Mutating a minibinder against a zeta toxin domain-containing protein

The surface in question belongs to a zeta toxin domain-containing protein from Betaproteobacteria. The starting binder, a helical protein of 80 residues, covers a strand, loop and helix near the target's C-terminus, where acidic and hydrophobic side chains mingle, and extends its N-terminal tail onto a neighboring patch. All structures and outcomes here are unverified predictions, computed rather than measured.

Target sequence: MFAGPNGSGKSTIKDMLPQQWLGIYVNADEIEKTIRADGYLSLAEFAVEATAQELQAFLQASTLLEKAGLIAQASQLALVDGRVVFGPVAVNSYWASVLADFIRHKLLASKASFTFETVMSSPDKVAFLQKAQQVGYRTYLYFVATEDADINVSRVKYRVQVGGHPVAEDKIRSRYVRSLELLPQAVTYADRAYIFDNSGAERVWVAEVTDGLEIEMKTDEMPAWFKAALWDKFE

Starting binder: MSYADVSLEEDLRRANRTPPEKDAIRKRSIAKYALRVVLRAIDNPGRGPSPDEALDKLIDAAENYLAALRAVREHRRANQ

Here is the predicted structure of the unmutated complex.
Amino acid sequence: MFAGPNGSGKSTIKDMLPQQWLGIYVNADEIEKTIRADGYLSLAEFAVEATAQELQAFLQASTLLEKAGLIAQASQLALVDGRVVFGPVAVNSYWASVLADFIRHKLLASKASFTFETVMSSPDKVAFLQKAQQVGYRTYLYFVATEDADINVSRVKYRVQVGGHPVAEDKIRSRYVRSLELLPQAVTYADRAYIFDNSGAERVWVAEVTDGLEIEMKTDEMPAWFKAALWDKFE
Amino acid sequence: MSYADVSLEEDLRRANRTPPEKDAIRKRSIAKYALRVVLRAIDNPGRGPSPDEALDKLIDAAENYLAALRAVREHRRANQ
Repeated sequence: MFAGPNGSGKSTIKDMLPQQWLGIYVNADEIEKTIRADGYLSLAEFAVEATAQELQAFLQASTLLEKAGLIAQASQLALVDGRVVFGPVAVNSYWASVLADFIRHKLLASKASFTFETVMSSPDKVAFLQKAQQVGYRTYLYFVATEDADINVSRVKYRVQVGGHPVAEDKIRSRYVRSLELLPQAVTYADRAYIFDNSGAERVWVAEVTDGLEIEMKTDEMPAWFKAALWDKFE
Repeated sequence: MSYADVSLEEDLRRANRTPPEKDAIRKRSIAKYALRVVLRAIDNPGRGPSPDEALDKLIDAAENYLAALRAVREHRRANQ
């Protein structure tokens, strides 16, 4: 799992790792883009097999779709030859997020190796790590943050200027806080956690956590955010 | 995430760790870092205390790390 606040640079960690180590890659933004372009999502691209009944049961149980007022439209999605066909339904971030979640759960059940990105601002992503570990997965957390949410806000604004995904400033700031608050618990459900600071021009490897118990510092100086969010909470 | 091909014996030992053993393992890693900080200060005198003060701090950090190592060993033996 690649995690951290918006604009921290978690996608740059993906480029450090061999493609073979990532397994199947699940990204909700890429799912949304694919459906918007093609009108459907092929589950075979994720090595997922599902029935129409399984898909509909998952969509109908979604609290995210319920809160977005989209449950009524869920019955209009069809599963044809392993393709989730949107038909008259317009894709949005809610649909992409729920489909990414469906794919992750199917991959977990099939014991496939996979990777996904998240801001990790919601407890459900931490609960997913716990579930994966409980069913016999070896879990890896790659977490990236910065010293100050102002850095994240500035980087997201620049990214939007060059055609990147927009995020409201108040969401960037609130997710920064929530992602750091969830880090201690996420680390407990990681067999290995690799923690990075991307405040400056170059990413710095701060620490490695083994079995959620042992912190090995990779730097002699500890970033203040790491000390507050993780180190001080280890006691 | 990858589906694990782990040793069953190692998995059972990790699963059987008690809260005291987990606490001892965590404290070991904290004490190790504290010792590393003192050792670095000694190697770079412009950053650290006087030689006598540095030796006292080194002894304290080394004793704390040794105690943490012994605590891990003790709890690990008790859980076997």

Each mutant is made from, and compared with, the incumbent, the best design so far. Residues numbered up to 80 are the binder's; all higher numbers here are the target's.

What does D5N+T18L do to binding?

Result: It weakens predicted binding, and the starting design stays. Neither loop residue, Asp5 or Thr18, has a steady target contact, yet the mutant cannot be placed reliably. The contacts offer no explanation.

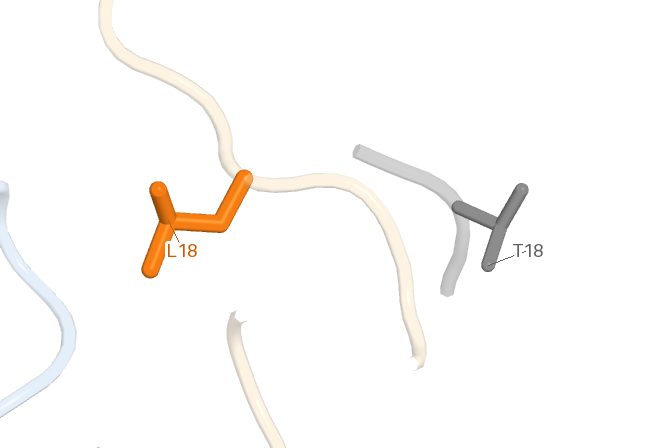
T18L on the earlier pose, with no target residue near enough to draw; close-ups show old side chains gray, new ones orange and target residues blue. Dashes in these pictures mark polar contacts in a single prediction; a bond that most other predictions lack is treated as absent in the text.

Suppose we introduce A4D+R26I. What happens to binding?

Result: Predicted binding decreases, and both mutations are dropped. Ala4, in the tail, only grazes Gly136 and Arg138. Arg26, in helix 2, hydrogen-bonds to the Phe234 backbone and rests against Phe234 and Glu235. Isoleucine's side chain cannot donate that bond, a possible cause, though the mutant's pose is uncertain.

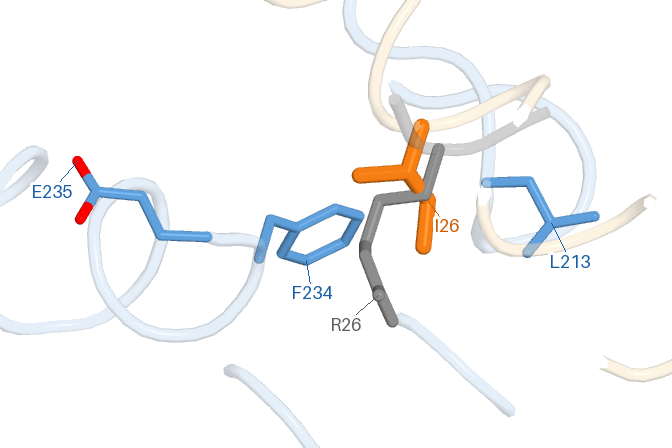
R26I beside target Leu213, Phe234 and Glu235.

Does A4P+R17H+K22S push affinity up or down?

Result: Far down, in the prediction, so the incumbent stands. Arg17, in helix 1, forms a salt bridge with Asp211, and both it and Lys22 lean on Leu213. Shorter replacements may not reach, while proline constrains the tail. No dependable pose emerges to separate these possibilities.

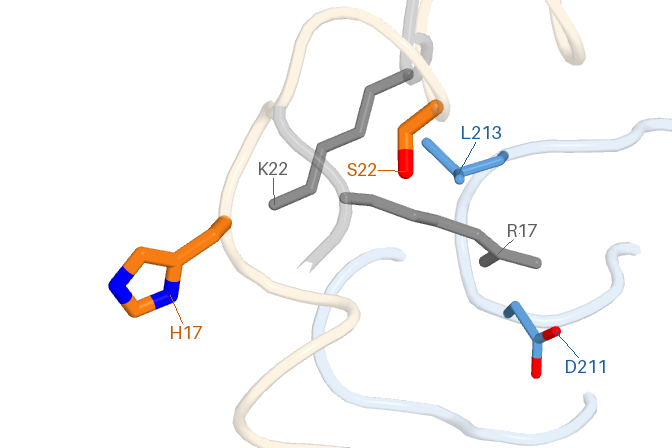
R17H and K22S on the earlier pose, with target Asp211 and Leu213.

Is S2D+K22R+R26E a neutral change for binding?

Result: No, it is predicted to be very detrimental and is discarded. Ser2 makes a backbone hydrogen bond with Arg138, and K22R preserves the charge beside Leu213. R26E puts an acid near Glu235 and removes a hydrogen-bond donor, which looks unfavorable, but the mutant again has no clear placement.

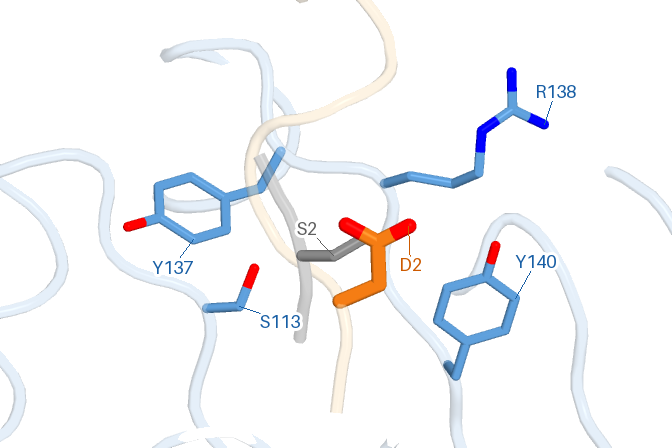
S2D on the earlier pose, with target Ser113, Tyr137, Arg138 and Tyr140.

What does T18L+D23N do to binding?

Result: It strengthens predicted binding, and this mutant becomes the incumbent. Leu18 lies against Glu235, whereas threonine had no stable contact; position 23 stays off the target. The binder also shifts: Val6 leaves Arg138, Arg14 leaves both the like-charged Arg138 and its partner Asp211, and Asp11 hydrogen-bonds to Trp231. Shedding a negative charge may suit this acidic surface, but neither mutation earns sole credit, especially as T18L fared worse alongside D5N.

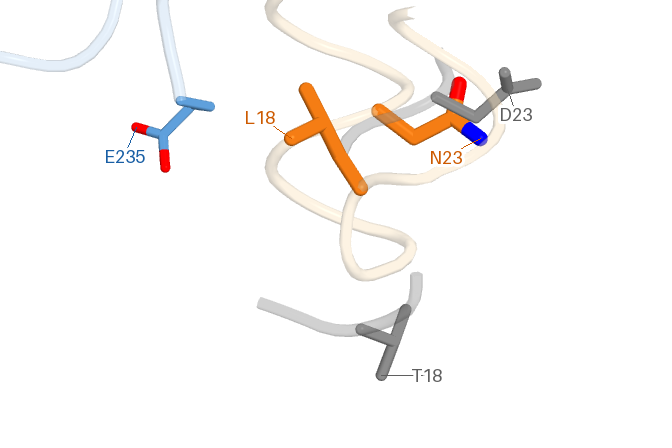
T18L and D23N with target Glu235, the old binder laid onto the new pose.

If we introduce V38A, what happens to binding?

Result: Predicted binding stays put, and Val38 is retained. This helix 2 position has no lasting target contact with either side chain, so the lost methyl groups presumably matter little to the interface.

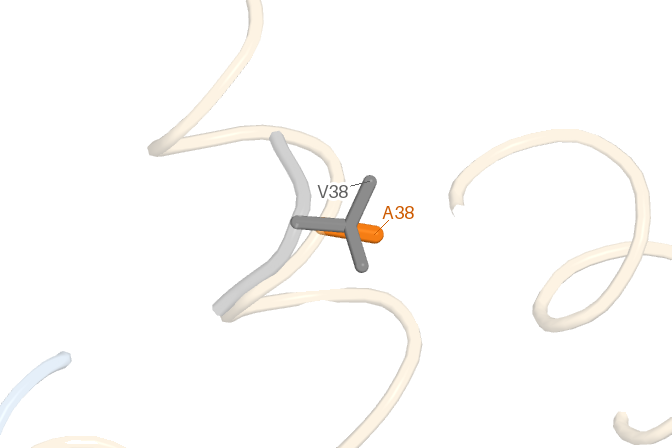
V38A, with no target residue close enough to draw.

Would you expect M1Y+R40S to move affinity up or down?

Result: Neither direction, the prediction suggests, and the incumbent remains. Tyr1 loses the backbone hydrogen bond between Met1 and Glu221. In helix 2, Ser40 trades arginine's salt bridges with Asp220 and Glu221 for a hydrogen bond to Asp220. Those bridges appear dispensable, perhaps because water competes for the charges.

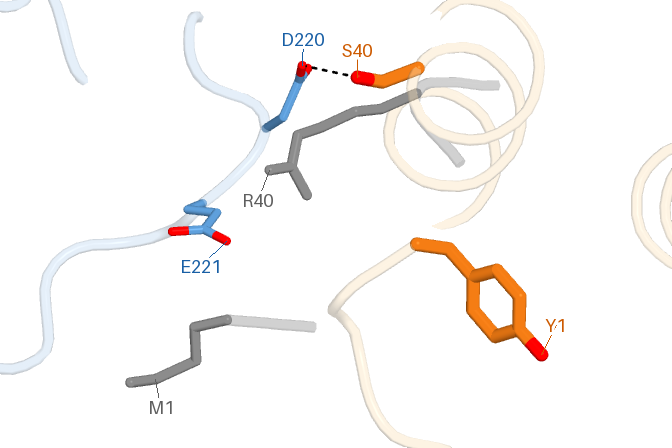
R40S and M1Y with target Asp220 and Glu221.

Is D5N neutral as far as binding goes?

Result: No, it is computed to be beneficial and is carried forward. Asn5 only brushes Lys227, but the surrounding tail gains contacts: Met1 settles against Asp197 and Pro223, and Ser2 makes a backbone hydrogen bond to Glu147. Removing a charge may ease the tail's approach to these acids. Context matters, since the starting design fared worse with D5N+T18L, and this mutant differs from that one only by D23N.

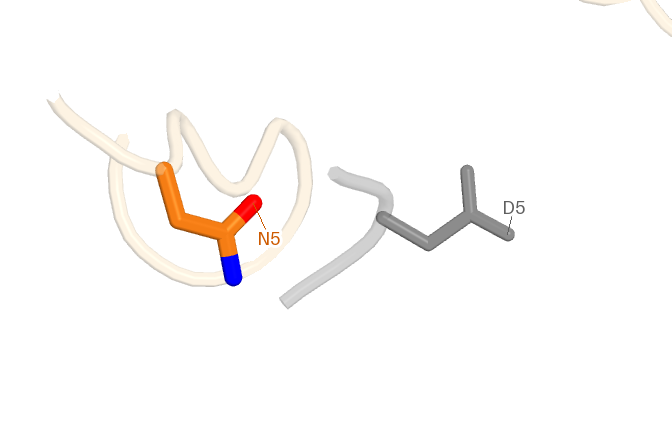
D5N with the old binder laid onto the new pose and no target residue near enough to draw.

What does A4L+Y33L+R36Y do to binding?

Result: It greatly weakens predicted binding, and none of it is kept. Leu4 loses alanine's backbone hydrogen bond with Met222 and its contact with Lys227. In helix 2, Leu33 still touches Met217 and Trp231 but lacks tyrosine's hydrogen bonds to the Asp220 and Met222 backbones. Tyr36 gives up arginine's bonds to the Lys218 and Thr219 backbones and its salt bridge with Asp220. Losing so many polar links to one loop is the likely cause.

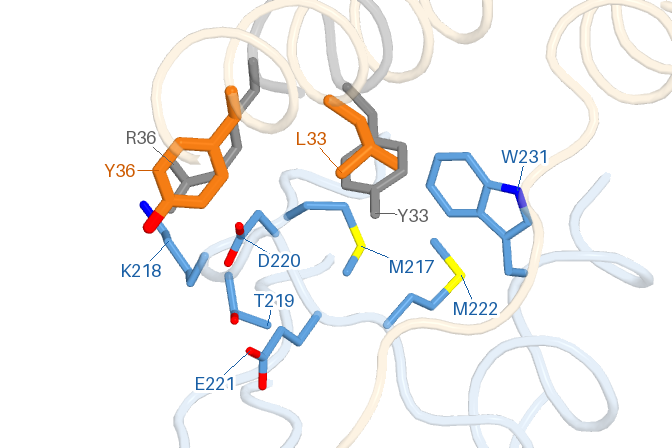
Y33L and R36Y with target Met217 through Met222 and Trp231.

Suppose we make I25Y+Y33W+R40L. What happens to binding?

Result: Predicted binding holds level, so the incumbent is unchanged. Tyr25 keeps isoleucine's contact with Leu213 but not Glu214, and Leu40 touches Asp220 as arginine did. Trp33 lacks tyrosine's hydrogen bonds, yet covers Met217, Asp220, Met222 and Trp231 and adds Glu221. Broad aromatic packing may compensate in a way that leucine could not.

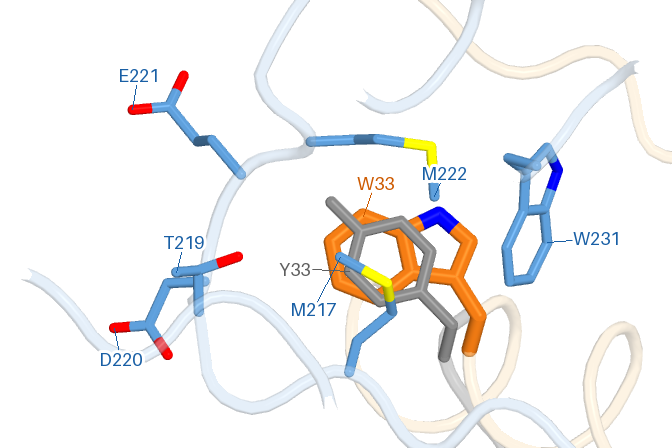
Y33W with target Met217, Thr219 through Met222, and Trp231.

In your view, does R28A push affinity up or down?

Result: Down, as modelled, so Arg28 stays. From helix 2 it forms a salt bridge with Glu214 on the target's strand, which alanine can neither reach nor match in charge. Because the mutation comes alone, it is good evidence that this pairing contributes.

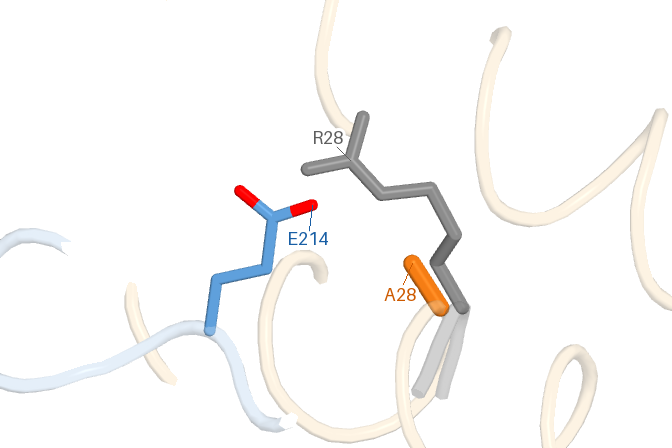
R28A beside target Glu214.

Is A31L+K57M+A62L a neutral change?

Result: No, it is predicted to help, and the mutant takes over as incumbent. None of these positions, in helices 2 and 3, holds a target contact before or after. Elsewhere, Lys32 switches its salt bridge from Glu216 to Glu214, Arg47 pairs with Glu221, and Arg36 meets Met217, while Tyr33 leaves Trp231. The hydrophobic replacements may adjust how the helices pack, but that is conjecture.

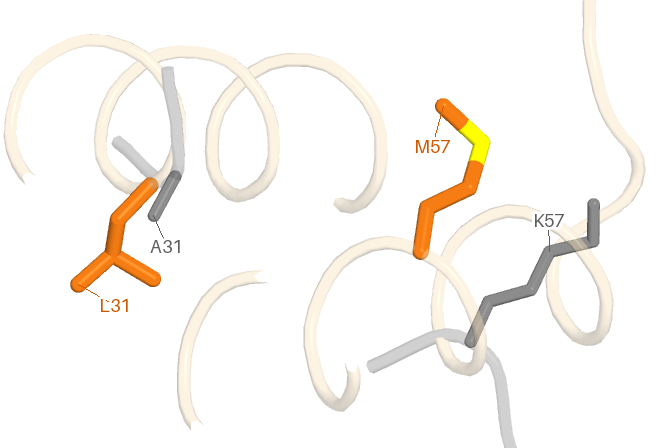
A31L and K57M, with no target residue close enough to draw.

What does R14N+R26I do to binding?

Result: It sharply weakens predicted binding and is rejected. In the incumbent, Arg14 of helix 1 pairs with Asp232, while Arg26 lies against Trp231 and hydrogen-bonds to its backbone. Removing both may release the target's C-terminal helix, and no reliable pose remains. Every mutant that replaces Arg26 has fared worse, though each carries other mutations.

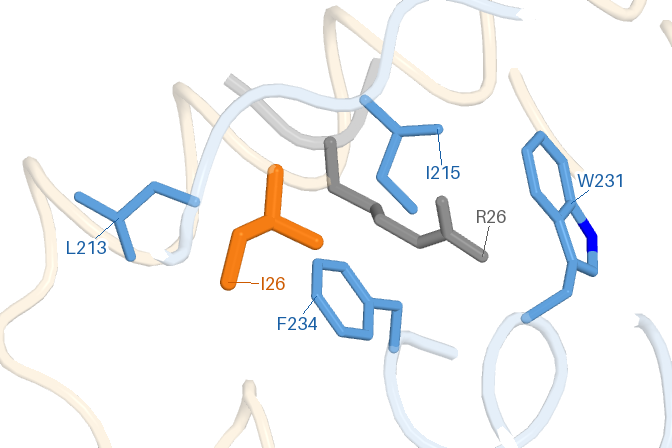
R26I with target Leu213, Ile215, Trp231 and Phe234.

If we introduce R14P, what happens to binding?

Result: Predicted binding decreases steeply, and Arg14 is kept. The Asp232 salt bridge disappears and the binder shifts, with Arg26 moving to Gly212 and Leu213 and the tail losing Glu147 and Asp197. The missing charge is a plausible cause, shared with R14N, but proline may also distort helix 1.

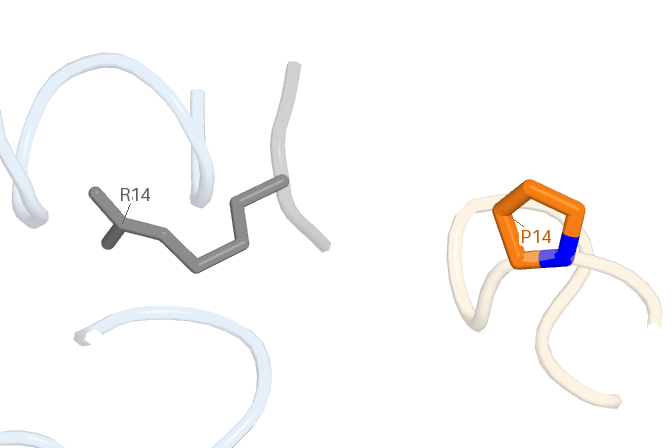
R14P with the old binder laid onto the new pose and no target residue near enough to draw.

Does Y3H+V6E+R40N send affinity up or down?

Result: Far down, by prediction, and the incumbent holds. The pose shifts and all three positions disengage: Tyr3 rested on Glu221, Val6 on Met222 and Lys227, and Arg40 on Asp220 and Glu221. Since earlier incumbents tolerated losing Arg40, the tail mutations are the likelier cause, particularly a charge replacing valine against methionine.

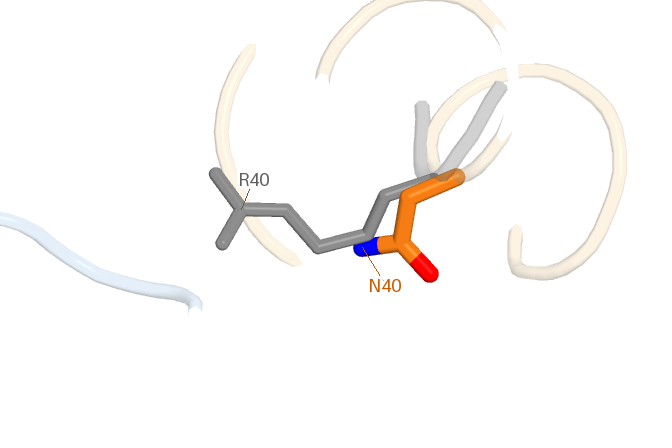
R40N with the old binder laid onto the new pose and no target residue near enough to draw.

Is I25V+D52E+D60A neutral for binding?

Result: No, it is beneficial in the model and becomes the incumbent. Val25 keeps isoleucine's contacts with Leu213 and Glu214, and positions 52 and 60, in helix 3, stay clear of the target. Ser29 gains contact with Trp231 as Ile30 loses it, and Arg36 touches Asp220 without its former salt bridge. These exchanges do not clearly explain the gain.

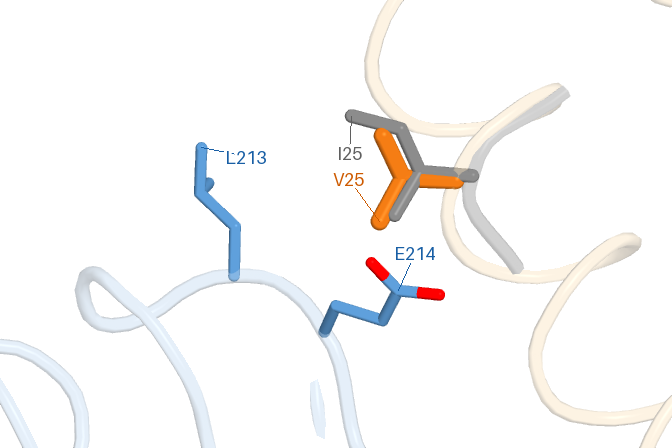
I25V with target Leu213 and Glu214.

The best design overall carries D5N+T18L+D23N+I25V+A31L+D52E+K57M+D60A+A62L. It has a confidently modelled interface and is predicted to bind far better than the start.

Final binder: MSYANVSLEEDLRRANRLPPEKNAVRKRSILKYALRVVLRAIDNPGRGPSPEEALDMLIAALENYLAALRAVREHRRANQ

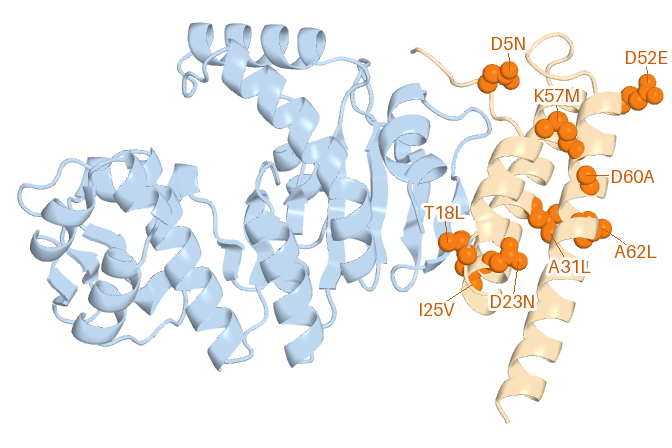
The final complex, target pale blue and binder pale orange, with side chains that differ from the start as orange spheres.

For this target, the predictions favor positive side chains facing its acids, most clearly Arg28 at Glu214 and probably Arg14 at Asp232. They favor long hydrogen-bond donors at 26 and 36, reaching the backbones of Trp231 and of Met217 and Lys218, and a large aromatic at 33 against Met217 and Met222, though these were tested only in combination. The tail does best with neutral Asn5, a small Ala4 whose backbone pairs with Met222, and Tyr3 and Val6 to cover that methionine. Position 25 accepts several hydrophobic residues beside Leu213, and positions 38 and 40 appear forgiving. The changes to avoid are added acids in the tail, proline in helix 1, and loss of the arginines at 14, 26, 28 and 36.